# Substitutions in a minibinder against molybdopterin synthase

The target is the molybdopterin synthase catalytic subunit from Sulfurihydrogenibium.

Target sequence: MIPQVYIGENWFSLDEVFNSYKNPLCGGVDIFIGVARSAPEDGDVEELHYEAYVSMAEKVINEIIQEAKEKFNIHHCVVHHRTGVVPVGVPSFLVVVWAGHRQEAFTGCRYVVDNVKARAPIWKKEVFKSGKSQWKES

Starting binder sequence: MLFVTEVEEDGNYFTVYFSDGRKVVFRYDEELGEYVELPDNPKDIAVQVEADGSEFEVEYFPLRNR

The two are predicted to dock like this:
Amino acid sequence: MIPQVYIGENWFSLDEVFNSYKNPLCGGVDIFIGVARSAPEDGDVEELHYEAYVSMAEKVINEIIQEAKEKFNIHHCVVHHRTGVVPVGVPSFLVVVWAGHRQEAFTGCRYVVDNVKARAPIWKKEVFKSGKSQWKES
Amino acid sequence: MLFVTEVEEDGNYFTVYFSDGRKVVFRYDEELGEYVELPDNPKDIAVQVEADGSEFEVEYFPLRNR
Repeated sequence: MIPQVYIGENWFSLDEVFNSYKNPLCGGVDIFIGVARSAPEDGDVEELHYEAYVSMAEKVINEIIQEAKEKFNIHHCVVHHRTGVVPVGVPSFLVVVWAGHRQEAFTGCRYVVDNVKARAPIWKKEVFKSGKSQWKES
Repeated sequence: MLFVTEVEEDGNYFTVYFSDGRKVVFRYDEELGEYVELPDNPKDIAVQVEADGSEFEVEYFPLRNR
């Protein structure tokens, strides 16, 4: 079974996610994917390295999901984040929201994304082509 | 289900690749200050993109038939 909240080195396909969470009541689905990027101001970043306080991140993310259900009337939400090495151009962060209508899915998804970035203890380190690295605030 | 497999950045062009082999291409318009979708992209999926530091953000949903 694909977990609702997952923080780890695995990456599940959306087919697997949807097969695990299919719900015929939902008319709206919104999908957010964060993809590792070389920020122009940082230079030639080759990959990101993510670390997390996994048990605390899961607790915080579960709280955020519950808040979104209450605030935006969403039906279900999946939140996955990769840890370890993520090359530039590769997905690292997934939020999927199912709701009765698309507006609820959009607002719920945006709430979850913003609050995970602000509240979850997940950190990233940029690794440059030079071999140098630096930690960034998530 | 349709999902993003990779994002590729080449100058001002950003390409989002999907699991069914389709792609959606954006160009950063410096006059508008935003990414604009190229006119030849598929019309049956709504995609928006934003760059936020070390993360390229893709938000999408398949257009529903009712």

Every structure and binding outcome here is computed rather than measured.

## Tyrosine in place of Gly53

What happens when this binder loop glycine becomes tyrosine?

Result: The candidate ranks far lower than the parent sequence, the best design so far. Gly53 hydrogen-bonds through its backbone to target Arg37, whereas the tyrosine variant cannot be placed reliably. The loop may need glycine's flexibility or small size.

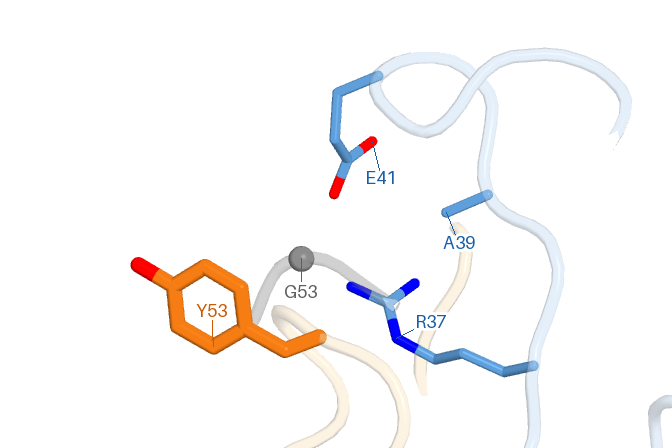
Tyrosine (orange) in place of binder Gly53 (gray), with target Arg37, Ala39 and Glu41 in blue. Only one of the repeated predictions is pictured each time, with dashes for its possible hydrogen bonds; a bond that most other predictions lack is treated as absent in the text.

## Leucine in place of Met1, glutamine in place of Glu9, tyrosine in place of Asp52

How does the binder fare with a new first residue and two strand acids neutralized?

Result: The modelled interface deteriorates, and the binder's position becomes uncertain. In the parent sequence, Met1 rests against target Leu14, Phe18 and Ile31, while Glu9 and Asp52 form salt bridges with target Arg37 and Lys117, respectively. No single substitution can be blamed.

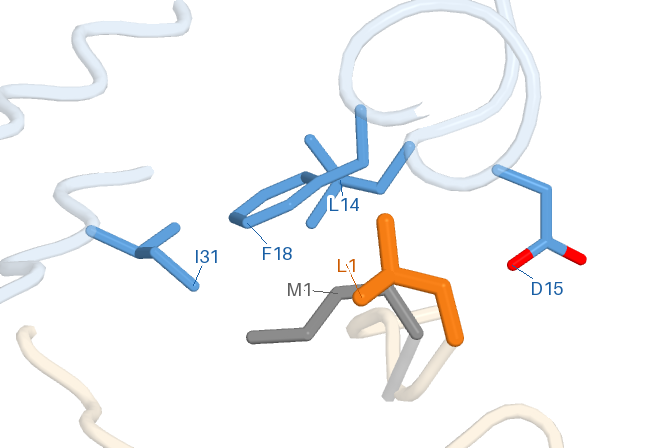
Leucine in place of binder Met1, overlaid on the parent pose, with target Leu14, Asp15, Phe18 and Ile31.

## Lysine in place of Phe61

Does lysine suit the loop after the binder's sixth strand?

Result: The substitution is predicted to be very harmful. Phe61 lies against target Phe106, and with lysine no dependable arrangement emerges. A positive charge may be unwelcome beside that aromatic ring and the nearby target Arg102.

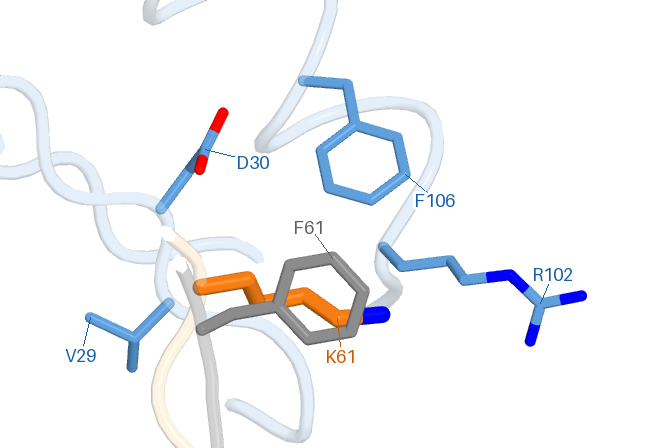
Lysine in place of binder Phe61, with target Val29, Asp30, Arg102 and Phe106.

## Arginine in place of Ser54

What does arginine do in the loop leading into that strand?

Result: This candidate ranks lower. Ser54 pairs its backbone with target Arg37, touches target Leu48 and hydrogen-bonds to target Lys124. The variant's contacts are unresolved, but a long cation plausibly fits poorly beside that lysine.

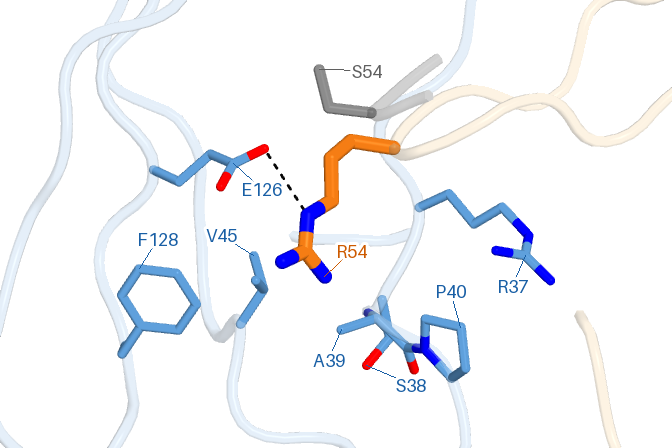
Arginine in place of binder Ser54, with target Arg37, Val45 and Glu126.

## Glutamine in place of Ala51

How does a longer, polar side chain fare in the binder's fifth strand?

Result: The modelled interface deteriorates sharply. Ala51 sits against target Arg37, while glutamine leaves the binder without a convincing placement. There may be room for little more than a methyl group.

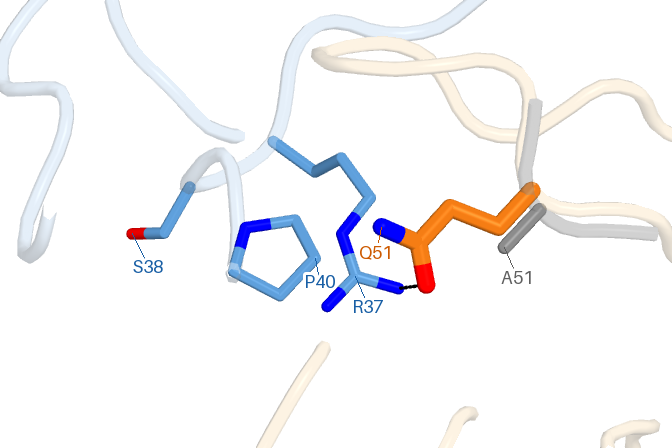
Glutamine in place of binder Ala51, with target Arg37, Ser38 and Pro40.

## Leucine in place of Phe56

What follows when a ring in the binder's sixth strand gives way to leucine?

Result: The modelled interface improves, and this candidate becomes the parent sequence. Like phenylalanine, leucine shares a backbone hydrogen bond with target Val35 and leans on target Arg37. Binder Ser54 now also touches and hydrogen-bonds to target Glu126. That adjustment may help, since the unchanged contacts at position 56 do not explain the gain.

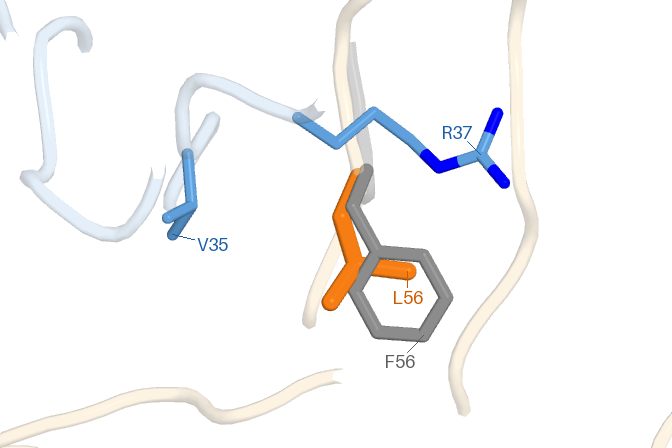
Leucine in place of binder Phe56, with target Val35 and Arg37.

## Leucine in place of Glu55

And what about leucine one position earlier in the binder?

Result: The candidate ranks much lower, with no trustworthy binding geometry. Glu55 lies over target Gly34 and forms a salt bridge with target Lys117. Leucine cannot supply that charge pairing, which probably matters here.

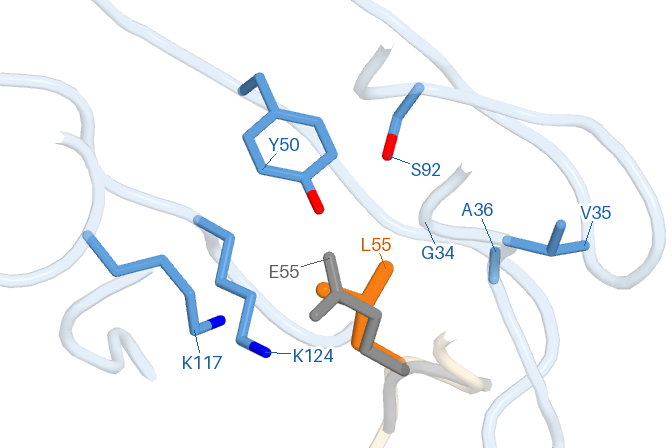
Leucine in place of binder Glu55, with target Gly34, Lys117 and Lys124.

## Tryptophan in place of Phe3, serine in place of Gly53, valine in place of Glu59

What comes of enlarging two binder loop residues while removing a sixth-strand charge?

Result: Together they are predicted to be strongly harmful, leaving the complex ill defined. In the parent sequence, Phe3 touches target Leu14 and Asp15, and Gly53 bonds to target Arg37. Binder Glu59 pairs with target Arg110, despite lying near the like-charged target Asp30. Losing the glycine or the salt bridge could matter, but neither is isolated.

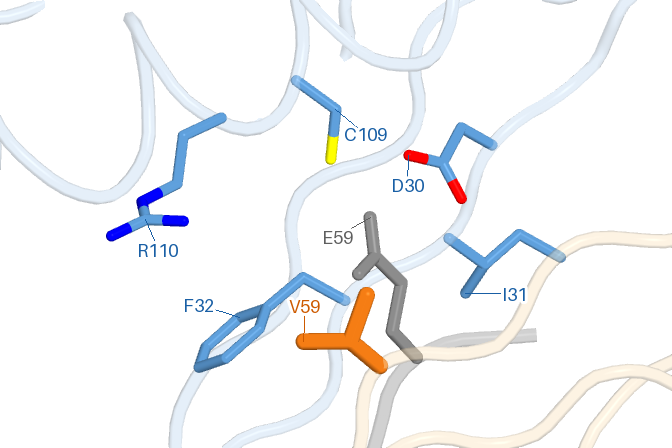
Valine in place of binder Glu59, with target Asp30, Phe32 and Arg110.

## Tryptophan in place of Gly53, tyrosine in place of Glu55, isoleucine in place of Val58

How does the binder respond to extra bulk in and just before its sixth strand?

Result: It ranks far lower and has no settled orientation. The parent sequence uses Gly53, Glu55 and Val58 to reach target Arg37, Lys117 and Ile33, respectively. Earlier single substitutions make positions 53 and 55 the likelier causes, while isoleucine's own effect is unknown.

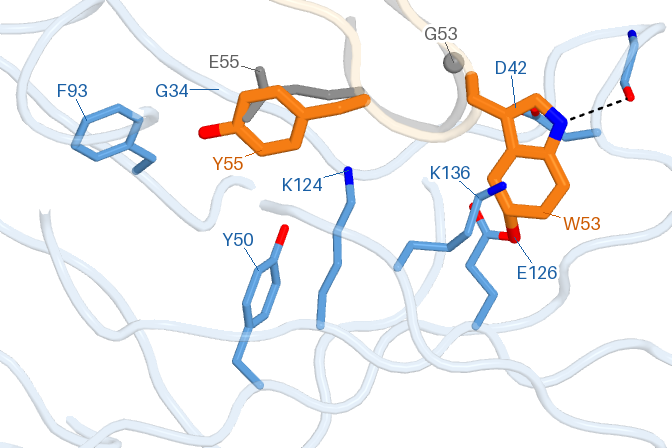
Tyrosine in place of binder Glu55 and tryptophan in place of Gly53, with target Gly34, Glu41, Asp42 and Lys124.

## Lysine in place of Val4, arginine in place of Glu55, leucine in place of Phe61

What if the binder gains positive charge and trades a loop ring for leucine?

Result: The modelled interface deteriorates severely, and new contacts cannot be assigned. Binder Val4 and Phe61 ordinarily meet target Ile33 and Phe106. Arginine at position 55 could turn attraction to target Lys117 into repulsion, though all three substitutions may contribute.

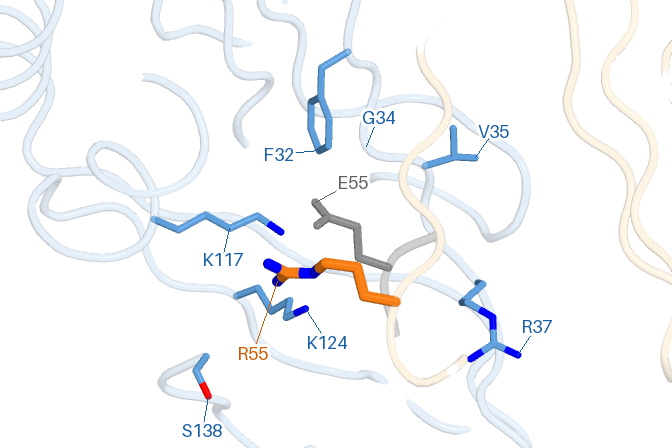
Arginine in place of binder Glu55, overlaid on the parent pose, with target Gly34, Lys117 and Lys124.

## Lysine in place of Ser54, histidine in place of Glu55, tyrosine in place of Leu56

What is the effect of changing three neighbors where the binder's sixth strand begins?

Result: This candidate ranks far lower, without a credible docked arrangement. In the parent sequence, Ser54 hydrogen-bonds to target Lys124 and Glu126, Glu55 pairs with target Lys117, and Leu56 touches target Arg37. Disruption of the polar contacts is a reasonable guess, and tyrosine cannot be judged separately.

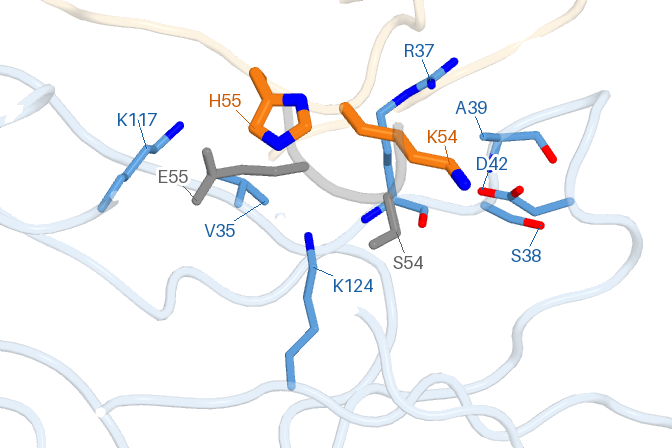
Lysine in place of binder Ser54 and histidine in place of Glu55, overlaid on the parent pose, with target Arg37, Lys117 and Lys124.

## Valine in place of Phe3, tyrosine in place of Glu55, serine in place of Glu57

How does a smaller residue near the binder's N-terminus combine with a less acidic sixth strand?

Result: The combination is predicted to be very harmful, and its placement is unreliable. Binder Phe3 normally contacts target Leu14 and Asp15, Glu57 lies against target Phe32, and both glutamates pair with target Lys117. Depriving that lysine of these partners may account for part of the drop.

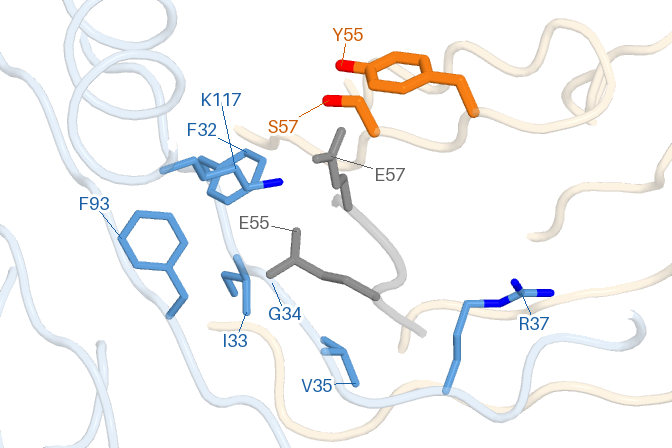
Tyrosine in place of binder Glu55 and serine in place of Glu57, overlaid on the parent pose, with target Phe32, Gly34 and Lys117.

## Aspartate in place of Asn12, serine in place of Phe61, isoleucine in place of Leu63

What do these three binder loop substitutions do together?

Result: The candidate ranks higher, and all three are carried forward. Ser61 exchanges the ring contact with target Phe106 for a hydrogen bond to the backbone of target Val29. Ile63 settles against target Gly28 and Val29, whereas leucine only grazes target Arg102. Neither residue at binder position 12 holds a lasting contact.

Elsewhere, binder Phe3 gains contact with target Phe18 and binder Pro62 with target Ile31, while binder Glu9 loses its salt bridge to target Arg37. A closer fit along the target strand may explain the gain, but no substitution earns the credit alone.

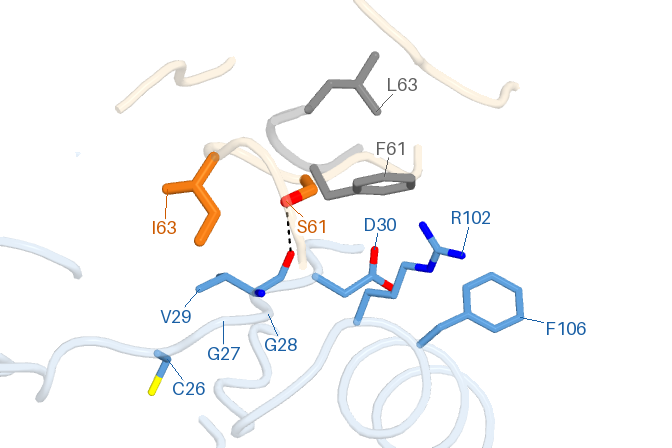
Serine in place of binder Phe61 and isoleucine in place of Leu63, with target Gly28, Val29, Arg102 and Phe106.

## Tryptophan in place of Leu56

How does the largest aromatic side chain compare with leucine in the binder's sixth strand?

Result: Tryptophan is predicted to be helpful and joins the parent sequence. It keeps the backbone bond to target Val35 and the contact with target Arg37, and now also presses against Val35. Its broad ring probably covers this surface more fully. Binder Val7 and Glu9 gain packing against target Gly89 and Val88, respectively, although binder Asp52 loses its salt bridge to target Lys117.

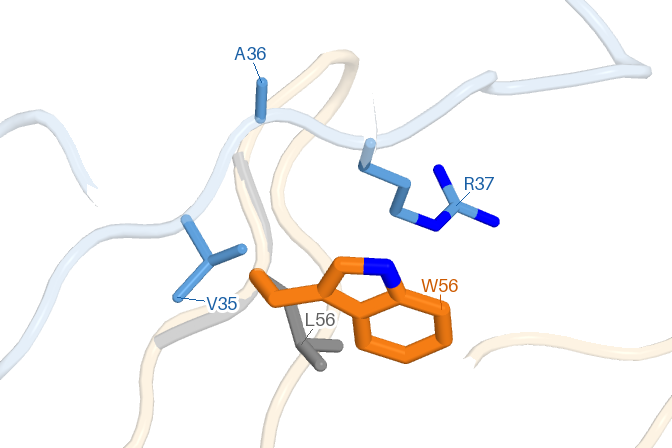
Tryptophan in place of binder Leu56, with target Val35, Ala36 and Arg37.

## Aspartate in place of Ser54

Does a short acid suit this binder loop position?

Result: The modelled interface deteriorates greatly. Aspartate keeps the backbone bond to target Arg37 and forms a salt bridge with target Lys124, but serine's hydrogen bond to target Glu126 gives way to a close approach of negative charges. Binder Glu9 also loses its hydrogen bonds to target Ser38. These costs apparently outweigh the new bridge.

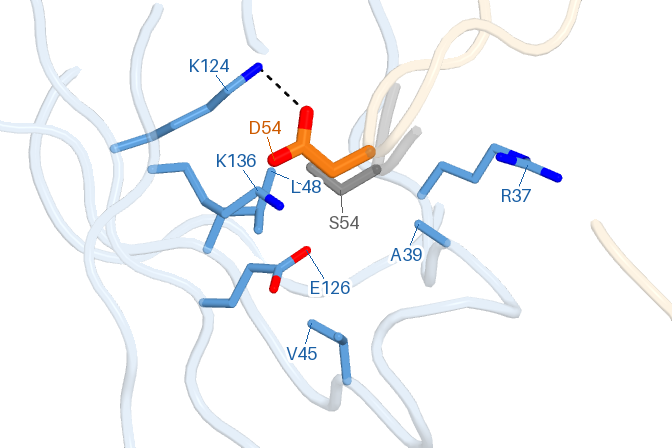
Aspartate in place of binder Ser54, with target Arg37, Leu48, Lys124 and Glu126.

## Arginine in place of Glu9

What happens when a charge in the binder's first strand is reversed?

Result: The candidate ranks much lower and cannot be positioned with confidence. Glu9 hydrogen-bonds to the backbone and side chain of target Ser38 and touches target Val88. Arginine's side chain cannot accept hydrogen bonds as glutamate's does, and nearby target Arg37 may repel it.

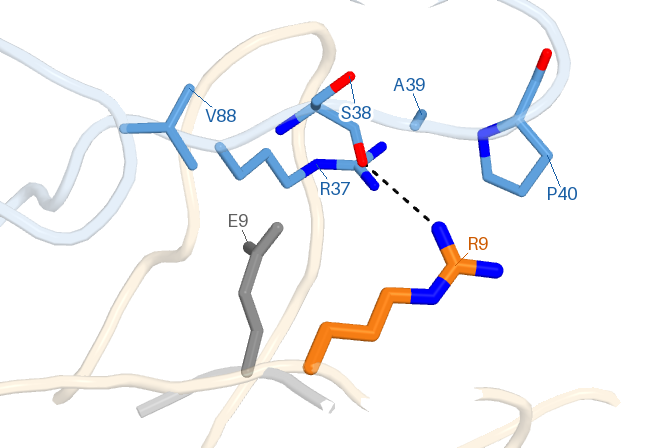
Arginine in place of binder Glu9, with target Arg37, Ser38 and Val88.

## Valine in place of Phe14

What does a smaller hydrophobic residue do in the binder's second strand?

Result: The substitution is predicted to be highly harmful. Neither residue has a steady contact with the target, so direct contacts offer no explanation. Elsewhere, binder Glu9 loses its hydrogen bonds to target Ser38, even as binder Asp52 regains its bridge to target Lys117. Phenylalanine may support the fold that positions the binding residues.

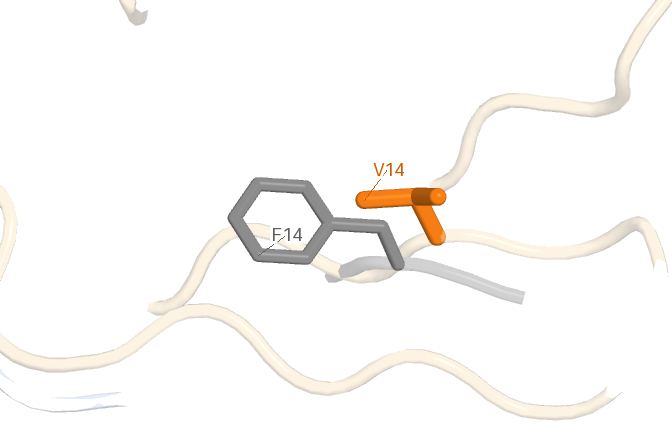
Valine in place of binder Phe14, with no target residue close enough to be drawn.

## What does this target want from a binder?

The best design overall is the candidate that introduces tryptophan at position 56, and it ranks far higher than the start. Relative to the start, it has aspartate in place of Asn12, tryptophan in place of Phe56, serine in place of Phe61 and isoleucine in place of Leu63.

Final binder sequence: MLFVTEVEEDGDYFTVYFSDGRKVVFRYDEELGEYVELPDNPKDIAVQVEADGSEWEVEYSPIRNR

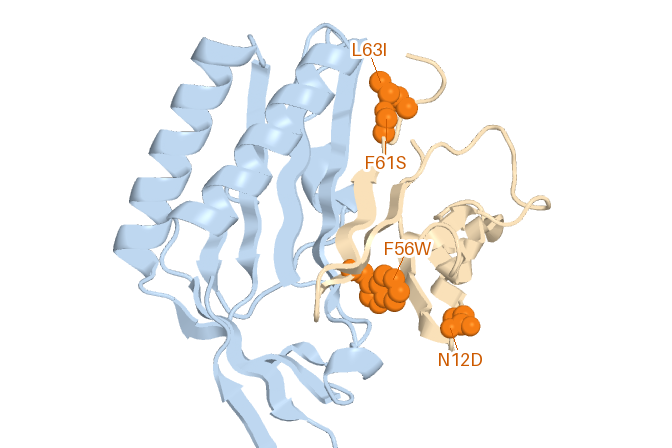
The whole final complex, with the target pale blue, the binder pale orange and side chains that differ from the start as orange spheres.

The predictions favor a binder that pairs edge to edge with a target strand. The backbones of binder Ser54, Trp56, Val58 and Tyr60 bond to target Arg37, Val35, Ile33 and Ile31, respectively. Between them, acidic side chains reach positive partners: binder Glu55 and Glu57 meet target Lys117, and binder Glu59 meets target Arg110. Of these acids, only Glu55 is tested alone.

Around this strand, the models prefer small residues at binder positions 51 and 53, a neutral serine at 54 between opposite target charges, and tryptophan at 56. They also favor binder Glu9 beside target Ser38 and, as part of a joint change, binder Ser61 and Ile63 beside target Val29. Hydrophobic residues near the binder's N-terminus cover target Leu14, Phe18 and Ile33.

The predictions argue against bulk at binder positions 51 and 53, either charge at 54, loss of the acid at 55, and positive charge at 9 or 61. They also favor keeping binder Phe14, which appears to matter even without a steady contact with the target.